The target is the molybdopterin synthase sulfur carrier subunit from Halobacteriales.

Target sequence, whose residues carry no prefix below: MTVEWRLFADLAERAGQRRVSVRVEPTATVGDALAALFEACPALRERGLDDDSSAVRDSVTVLCDGDPAATDDPVDDADELALLPPASGG

Starting antibody Fv, with heavy (H:) and light (L:) chains each numbered sequentially: VH: QVQLVQSGAEVKKPGASVKVSCKAFGYTFTNYYIHWVRQAPGQGLEWVGWINPKSGKTNYAQKFQGRVTMTRDTSISTAYMELSRLRSDDTAVYYCARSKGDSATFAIWGQGTMVTVSS VL: DIQMTQSPSSVSASVGDRVTIACRASESIDDLFNWYQQRPGKAPQLLIYATSILKSGVPSRFSGSGSGTDFTLTINSLQPEDFATYYCQQYHNGRATFGGGTKLEIK

Co-folded model of the target and the binder:
């Protein structure tokens, strides 16, 4: 299935685009969709991941259909995924 | 096509109960919370509560605690809201809506079910 | 519980006008703040989430802003399809709360 990431602020600038479509398995999680995003846009990887792990940095926020999402949360092709910096308090 | 389809309009007398259904289509029912929101004629939106269909866990607005029961049947992808001891001021359109977690951002809504409570 | 005060309760405006709708929370809240549009006889539709993010398909004439206790929805250059009722909504302490609504009518 195909899911679309919306990128904001410096994340959009680094990727060179505001929207990135990625292909994932039908049983994908948010974490799988993030991995696909970082593969499609390697410039985001250093901004979005810890140096010593593939864990998402606390300086980015993932929303799924407007709600905060954990990496283990499932996704489907109806979900709107957003990756944001946390510049405006939560 | 993701959608939520609700049961038809209900007319009840004061003191009765009503059970409204919300059937999910086009997605994995247990992956999303179902919230219930009501709207009295000419009035604003009022949150009633949520159910997590995976666990059956619920959370109700304090106003409805003790009168509302939310359930689900995962085999038919359907959520239910039952409101007991009905009063005339329970007359409203009752909506279901889904959210990813217990956070309440509602991108998908049911069409609404009119419940009328009159003598 | 958090109370949401939405103002104005109604506004009369013309096509092309700029309209601003405000919501105030009784306590400081985070930016998990949403706006909905509701046309007569229809379910509400998500317009803006996370204070300022337009839901996909929402025209760019809509914008949202705010922080803490004060949030606004702005519609630049009203179109005929924008005459509807608008609701703010927040989530706090496991509960959702809606503002009282703003009915936007054609002048």
């Amino acid at each position: 299935m195909t899911v679309e990431w919306r990128l904001f602020a410096d994340l959009a600038e680094r990727a060179g685009q505001r929207r990135v479509s990625v292909r994932v398995e039908p049983t994908a999680t948010v974490g799988d969709a993030l991995a696909a995003l970082f593969e499609a846009c390697p410039a985001l990887r250093e901004r979005g991941l810890d140096d010593d792990s593939s864990a998402v940095r606390d300086s980015v926020t993932v929303l799924c259909d407007g709600d905060p999402a954990a990496t283990d949360d499932p996704v489907d092709d109806a979900d709107e995924l957003a990756l944001l910096p946390p510049a405006s308090g939560g | 096509q993701v959608q939520l389809v609700q049961s038809g309009a209900e007319v009840k007398k004061p003191g009765a109960s009503v059970k409204v259904s919300c059937k999910a289509f086009g997605y994995t029912f247990t992956n999303y919370y179902i919230h219930w929101v009501r709207q009295a004629p000419g009035q604003g939106l009022e949150w009633v509560g949520w159910i997590n269909p995976k666990s059956g866990k619920t959370n109700y607005a304090q106003k409805f605690q003790g009168r509302v029961t939310m359930t689900r049947d995962t085999s038919i992808s359907t959520a239910y809201m039952e409101l007991s001891r009905l009063r005339s001021d329970d007359t409203a359109v009752y909506y279901c809506a889904r959210s990813k977690g217990d956070s309440a951002t509602f991108a998908i809504w049911g069409q609404g079910t009119m419940v009328t409570v009159s003598s | 519980d958090i109370q949401m005060t939405q103002s104005p309760s109604s506004v009369s405006a013309s096509v092309g006008d700029r309209v601003t709708i405000a919501c105030r929370a009784s306590e400081s809240i985070d930016d998990l703040f949403n706006w909905y549009q509701q046309r007569p006889g229809k379910a509400p539709q998500l317009l803006i989430y996370a204070t300022s993010i337009l839901k996909s398909g929402v025209p760019s004439r809509f914008s949202g802003s705010g922080s803490g206790t004060d949030f606004t929805l702005t519609i630049n250059s009203l179109q005929p399809e924008d005459f509807a009722t608008y609701y703010c909504q927040q989530y706090h302490n496991g509960r959702a709360t809606f503002g009282g609504g703003t009915k936007l009518e054609i002048k």

All structures and binding effects described here are computed, not measured.

The first step makes four mutations: H:serine 99 to alanine, H:aspartate 102 to lysine, L:lysine 55 to glutamine and L:arginine 95 to threonine. Predicted affinity afterwards is reduced, so the starting design remains the reference, the best design so far and the one each step builds on. In it, L:Lys55 of CDR-L2 forms a salt bridge with Glu80, H:Ser99 grazes Asp67, and the other two residues make no lasting contact. The variant cannot be placed reliably on the target. Losing the salt bridge may contribute, but the four effects cannot be separated.

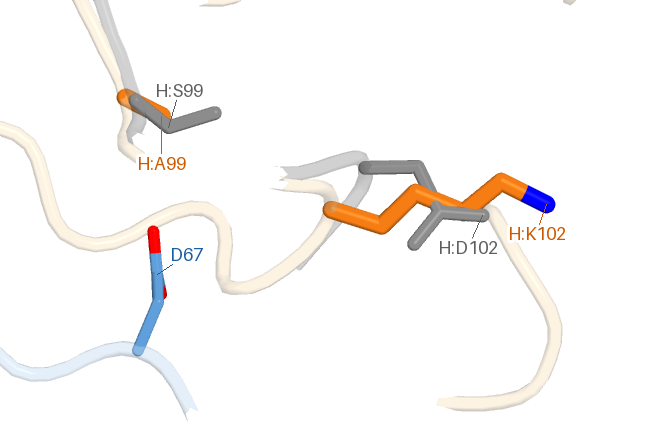
H:aspartate 102 to lysine and H:serine 99 to alanine are overlaid on the earlier pose near Asp67, with old side chains gray, new ones orange and target residues blue. Throughout, dashed lines are the polar contacts of just the one model drawn; the text goes by what most predictions agree on, which may be fewer bonds.

Next comes H:serine 99 to aspartate, alone, and computed affinity worsens. The serine, in CDR-H3, lies at the edge of Asp67. There is no trustworthy pose for the aspartate, but repulsion between neighboring carboxylates is a reasonable guess.

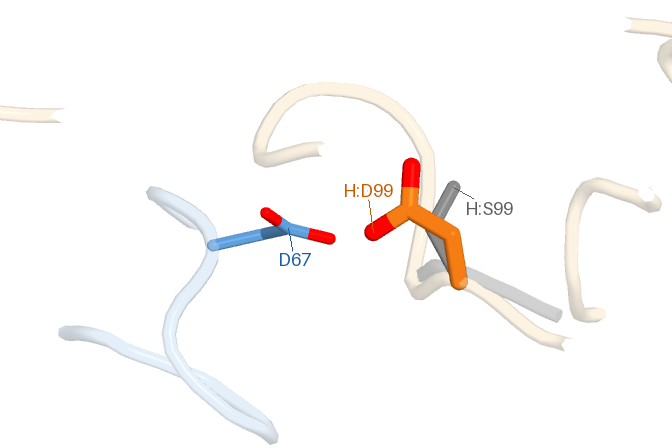
H:serine 99 to aspartate is superimposed on the earlier pose beside Asp67.

If H:tyrosine 27 to tryptophan, H:threonine 105 to proline, L:aspartate 30 to glutamate and L:leucine 54 to proline are introduced together, binding is expected to weaken. In the reference, H:Thr105 hydrogen-bonds to the Gly66 backbone and engages Asp67 through both side chain and backbone, while the L:Leu54 backbone bonds to Arg6. H:Tyr27 only brushes Asp76, and L:Asp30 has no stable partner. The variant's placement is uncertain. The prolines are the natural suspects, since they lack an amide hydrogen and constrain the backbone, though neither is tested alone.

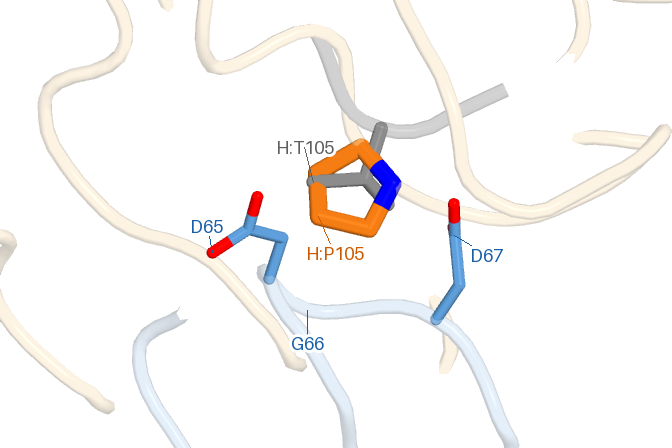
H:threonine 105 to proline is laid over the earlier pose with Asp65, Gly66 and Asp67.

The H:asparagine 31 to arginine variant is modelled as engaging the target less strongly than the reference does. The asparagine, in CDR-H1, rests against Pro74, and the arginine yields no dependable pose. A positive charge looks attractive with Asp76 nearby, but this side chain may be too long for the site.

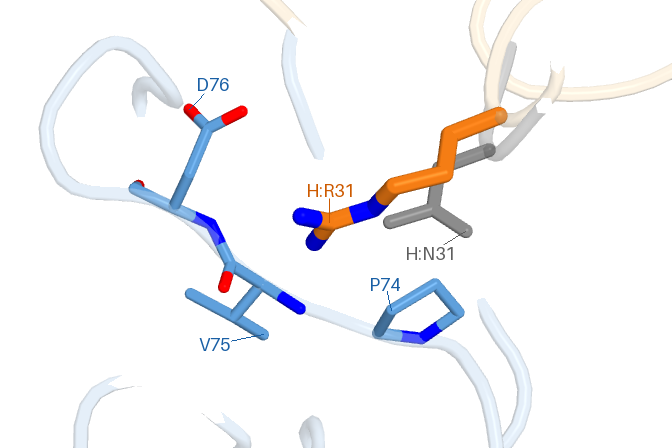
H:asparagine 31 to arginine is shown with Pro74, Val75 and Asp76.

According to the prediction, L:lysine 55 to glutamate makes the binder worse at holding the target. The lysine pairs with Glu80, so the reversal would replace an attraction with a repulsion. That remains an inference, because the variant's contacts are unresolved.

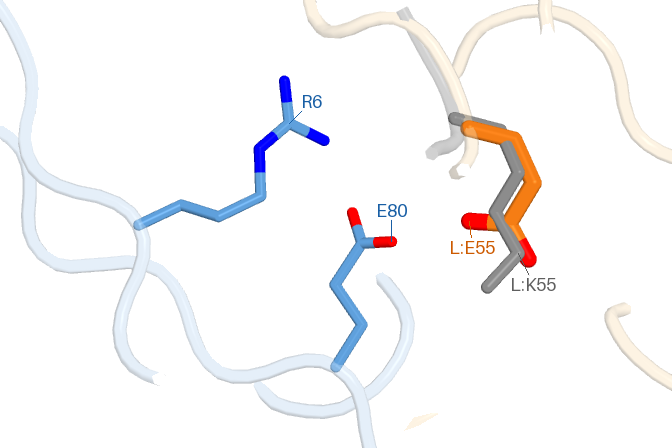
L:lysine 55 to glutamate is overlaid on the earlier pose near Arg6 and Glu80.

The upshot of H:lysine 100 to arginine is that predicted binding is essentially unaffected. The lysine, in CDR-H3, lies against Cys64 and Asp67, hydrogen-bonds to the Pro74 backbone, and bonds to Asp67 through its own backbone. Arginine keeps the Cys64 and Pro74 contacts and gains a salt bridge with Asp79, but it lets go of Asp67, and H:Thr105 loses its bond to Gly66. Gains and losses appear to cancel, and the reference keeps lysine.

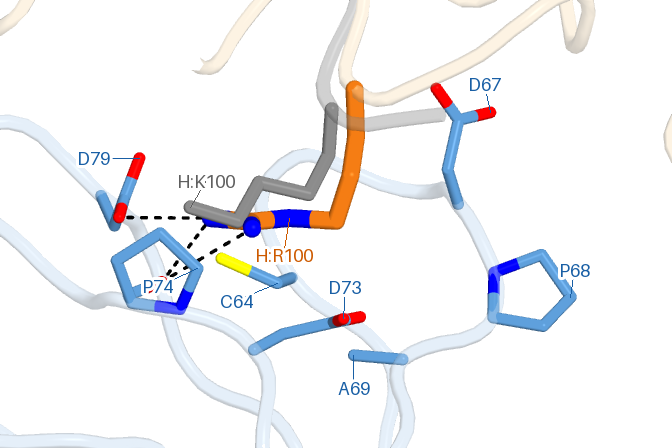
H:lysine 100 to arginine is shown among Cys64, Asp67, Pro74 and Asp79.

Predicted affinity after H:asparagine 31 to leucine is reduced. Leucine might seem a good partner for the Pro74 ring that the asparagine touches, yet no clear binding arrangement emerges. The contacts do not explain this, although the arginine and leucine results together suggest that neither charge nor hydrophobicity is enough here.

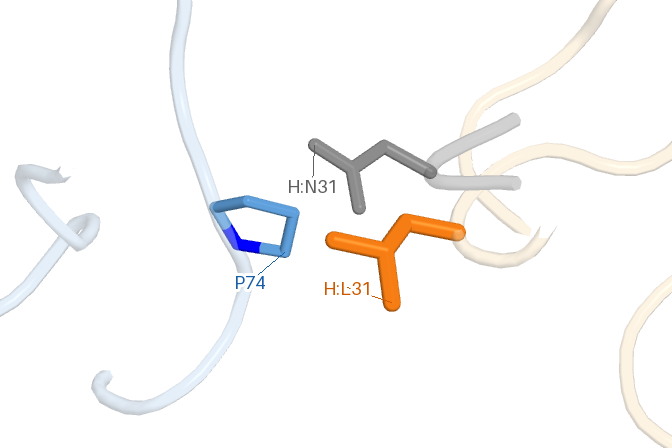
H:asparagine 31 to leucine is shown beside Pro74.

The next mutation is L:leucine 32 to isoleucine, and computed affinity is maintained. Both isomers sit against Pro68 from CDR-L1, so this nonpolar contact seems indifferent to where the side chain branches. The reference retains leucine.

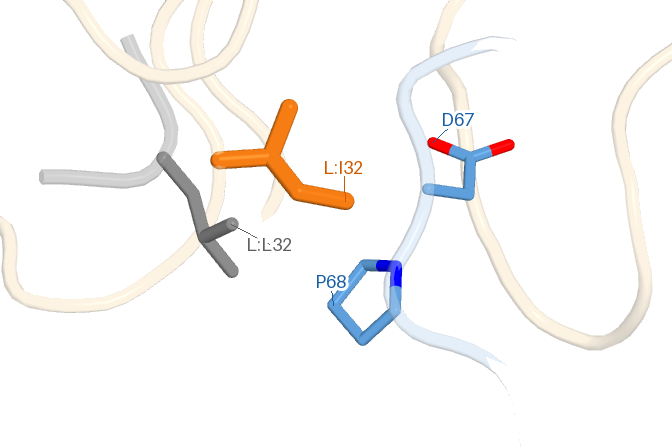
L:leucine 32 to isoleucine is shown with Asp67 and Pro68.

If H:alanine 107 to lysine is introduced, binding is expected to improve. The alanine, in CDR-H3, has no consistent contact with the target. Lysine reaches Asp65, packs against it, forms a salt bridge with it and hydrogen-bonds to the Ala78 backbone. A long, positively charged side chain suits this acidic patch, and the gain apparently outweighs the accompanying loss of the salt bridge between L:Lys55 and Glu80. This variant becomes the reference.

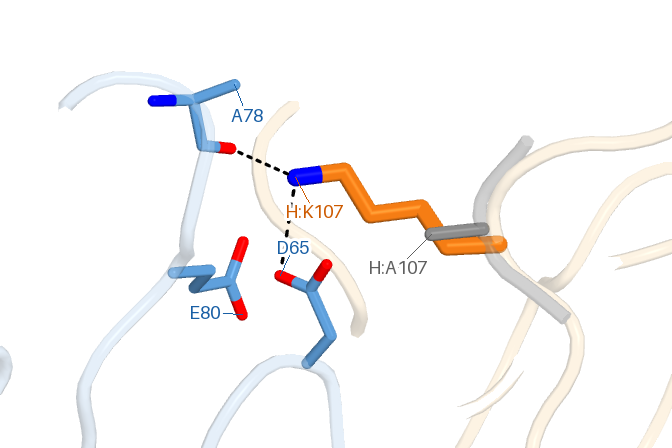
H:alanine 107 to lysine is shown with Asp65, Ala78 and Glu80.

The H:threonine 105 to valine variant is predicted to engage the target far less strongly than the new reference does. Threonine fits against Gly66 and hydrogen-bonds to that residue's backbone and to Asp67, whereas valine leaves the complex poorly defined. Because valine has nearly the same shape, with a methyl in place of the hydroxyl, the result points to the hydroxyl's hydrogen bonding as the important feature.

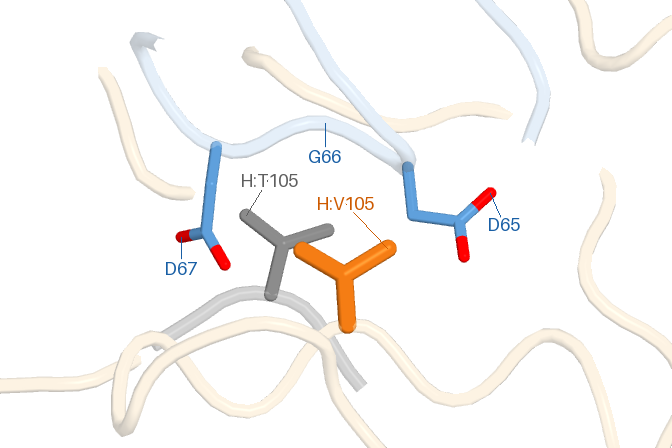
H:threonine 105 to valine is shown against Asp65, Gly66 and Asp67.

According to the prediction, H:lysine 100 to phenylalanine loosens the binder's hold on the target. In this reference the lysine lies along Cys64 and Asp73 and keeps its hydrogen bonds with Asp67 and the Pro74 backbone. Phenylalanine gives no reliable pose. Since arginine is tolerated, the site probably wants a flexible, positive hydrogen-bond donor, which a phenyl ring cannot supply.

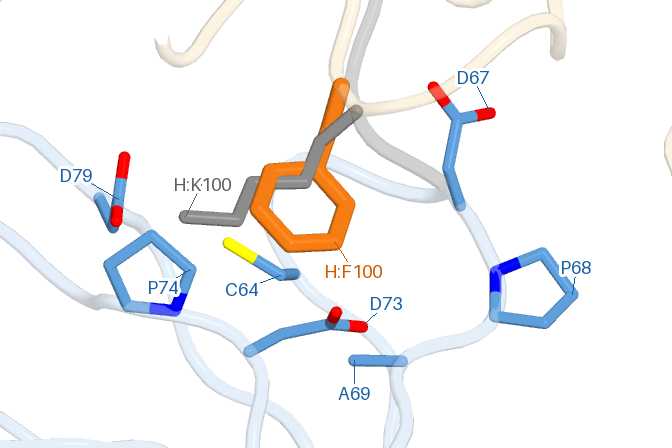
H:lysine 100 to phenylalanine is shown among Cys64, Asp67, Asp73 and Pro74.

The bottom line on H:glycine 101 to alanine is much poorer predicted binding. The glycine has no persistent target contact and the variant cannot be positioned with confidence, so contacts offer no explanation. CDR-H3 may need a backbone conformation here that favors glycine, or may have no room for a methyl group.

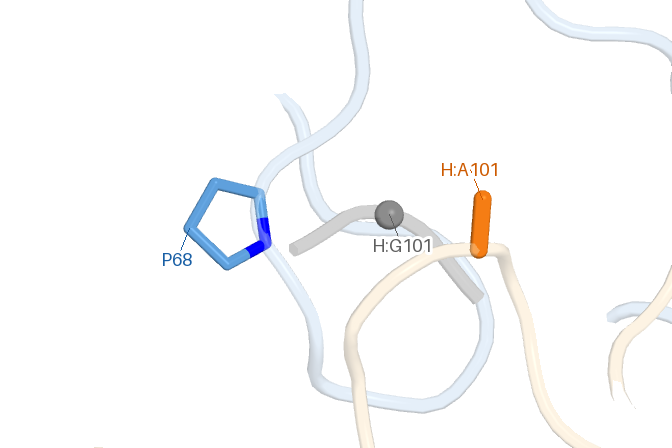
H:glycine 101 to alanine is shown near Pro68.

Computed affinity after H:serine 103 to tryptophan is sharply reduced. The small serine tucks against Asp67, and with tryptophan there is no convincing pose. A bulky indole plausibly keeps CDR-H3 from settling onto this loop of the target.

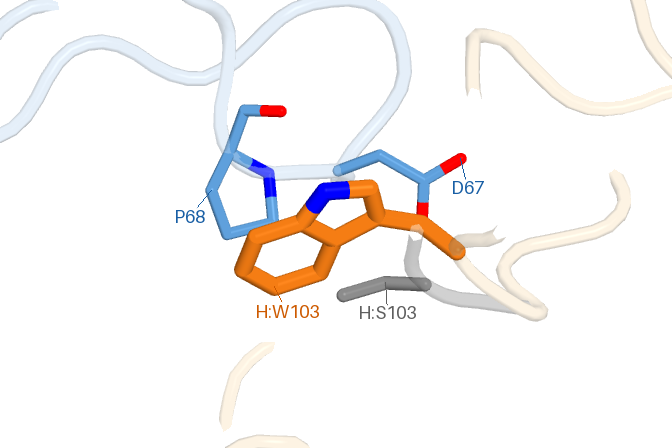
H:serine 103 to tryptophan is superimposed on the earlier pose by Asp67 and Pro68.

Next is H:lysine 107 to glycine, and predicted affinity worsens. The variant's placement is unclear, but glycine has no side chain to pair with Asp65 or reach the Ala78 backbone as lysine does. With both alanine and glycine falling short of lysine, those contacts look like the source of its advantage.

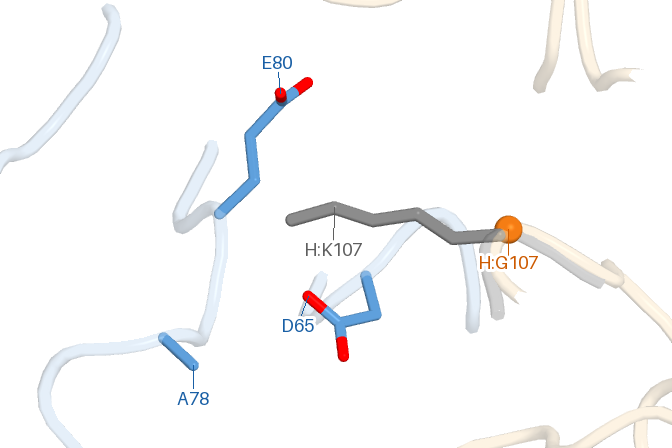
H:lysine 107 to glycine is shown with Asp65, Ala78 and Glu80.

If H:serine 99 to asparagine is introduced, binding is expected to stay about the same. Where serine only skims Asp67, asparagine packs against it and hydrogen-bonds to it. Bonds also appear from H:Tyr32 to Asp76 and from H:Ser103 to Asp67. The neutral amide is tolerated where aspartate is not, which fits the idea of charge repulsion. The added bonds bring no evident benefit, perhaps because burying polar groups has its own cost, and the reference keeps serine.

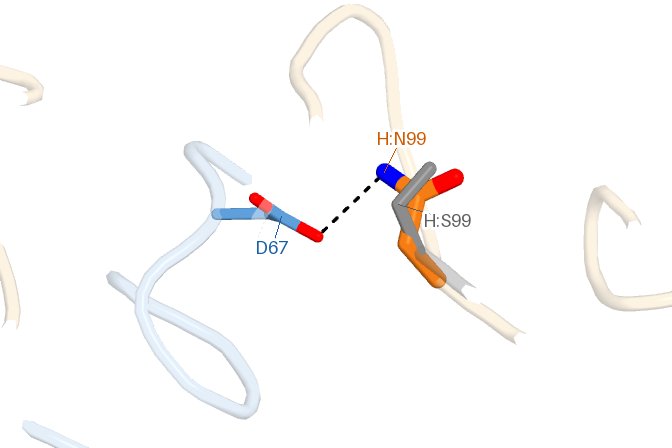
H:serine 99 to asparagine is shown beside Asp67.

The H:alanine 104 to glycine variant is modelled as engaging the target more strongly than the reference does, and it takes over as the reference. Both residues only graze Asp67, and the new contact lies elsewhere, between H:Tyr32 and Asp79. The local contacts do not account for the gain, but removing the methyl may let CDR-H3 adopt a more comfortable turn.

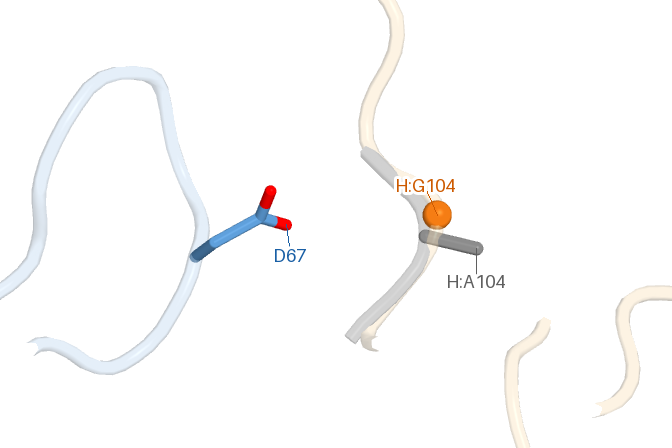
H:alanine 104 to glycine is shown near Asp67.

According to the prediction, combining H:asparagine 31 to histidine, H:serine 103 to alanine, H:phenylalanine 106 to leucine and L:aspartate 31 to tyrosine makes the binder better at holding the target. H:His31 keeps the asparagine's contact with Pro74 and adds packing and a hydrogen bond with Asp76. H:Ala103 meets Asp67 and L:Tyr31 meets Ala87, as their predecessors do, while neither residue at H:106 has a lasting contact. Elsewhere, H:Tyr32 settles against Asp76 and the H:Gly104 backbone bonds to Asp67. H:Lys100 leaves Asp67 and takes over the Asp79 salt bridge from H:Arg98. The histidine's new bond and the removal of a negative charge facing an acidic target could both help, but no single mutation can be credited. All four are carried forward.

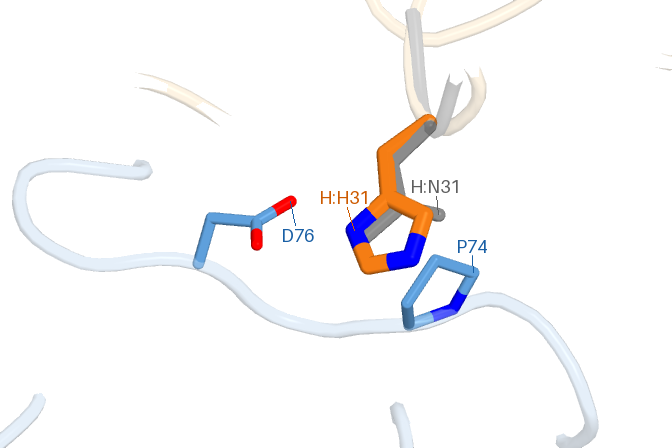
H:asparagine 31 to histidine is shown with Pro74 and Asp76.

This variant is the best overall, adding those four mutations to H:alanine 107 to lysine and H:alanine 104 to glycine. It is predicted to bind far better than the starting design, although confidence in its modelled interface is only moderate.

Final antibody Fv: VH: QVQLVQSGAEVKKPGASVKVSCKAFGYTFTHYYIHWVRQAPGQGLEWVGWINPKSGKTNYAQKFQGRVTMTRDTSISTAYMELSRLRSDDTAVYYCARSKGDAGTLKIWGQGTMVTVSS VL: DIQMTQSPSSVSASVGDRVTIACRASESIDYLFNWYQQRPGKAPQLLIYATSILKSGVPSRFSGSGSGTDFTLTINSLQPEDFATYYCQQYHNGRATFGGGTKLEIK

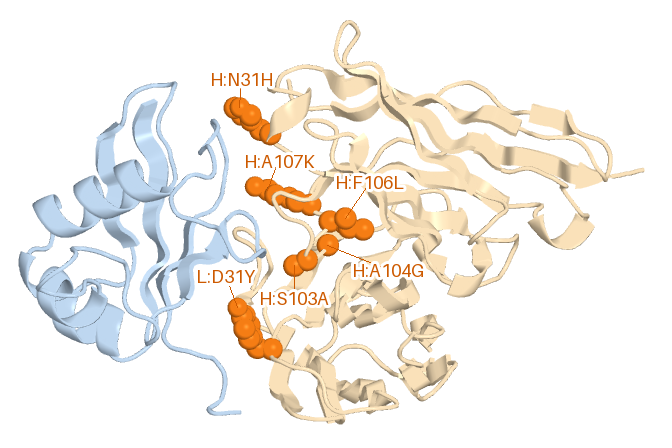
The whole final complex is shown with the target pale blue, the binder pale orange and the side chains that differ from the start as orange spheres.

The predictions favor a binder that meets this target's acidic loops with well-placed positive charges and hydrogen-bond donors, chiefly from CDR-H3. That means lysine at H:107 for Asp65, lysine or arginine at H:100 near Pro74 and Asp79, and the threonine hydroxyl at H:105 for Gly66 and Asp67. The turn around Asp67 fares best with small residues: glycine at H:101 and H:104, whose backbones both bond to it in the final model, and serine or alanine at H:103. In CDR-H1, a modest polar residue such as histidine or asparagine suits H:31, beside the bonds from H:Tyr32 to Asp76 and Asp79.

On the light chain, either leucine or isoleucine at L:32 covers Pro68. The model also places L:Tyr49 and L:Ser56 on Glu80, L:Ile53 on Phe8 and the L:Leu54 backbone on Arg6, though none of these is probed alone. The predictions disfavor acidic side chains at H:99 and L:55, arginine or leucine at H:31, phenylalanine at H:100, added bulk at H:101 or H:103, and loss of the H:Thr105 hydroxyl or the H:Lys107 side chain.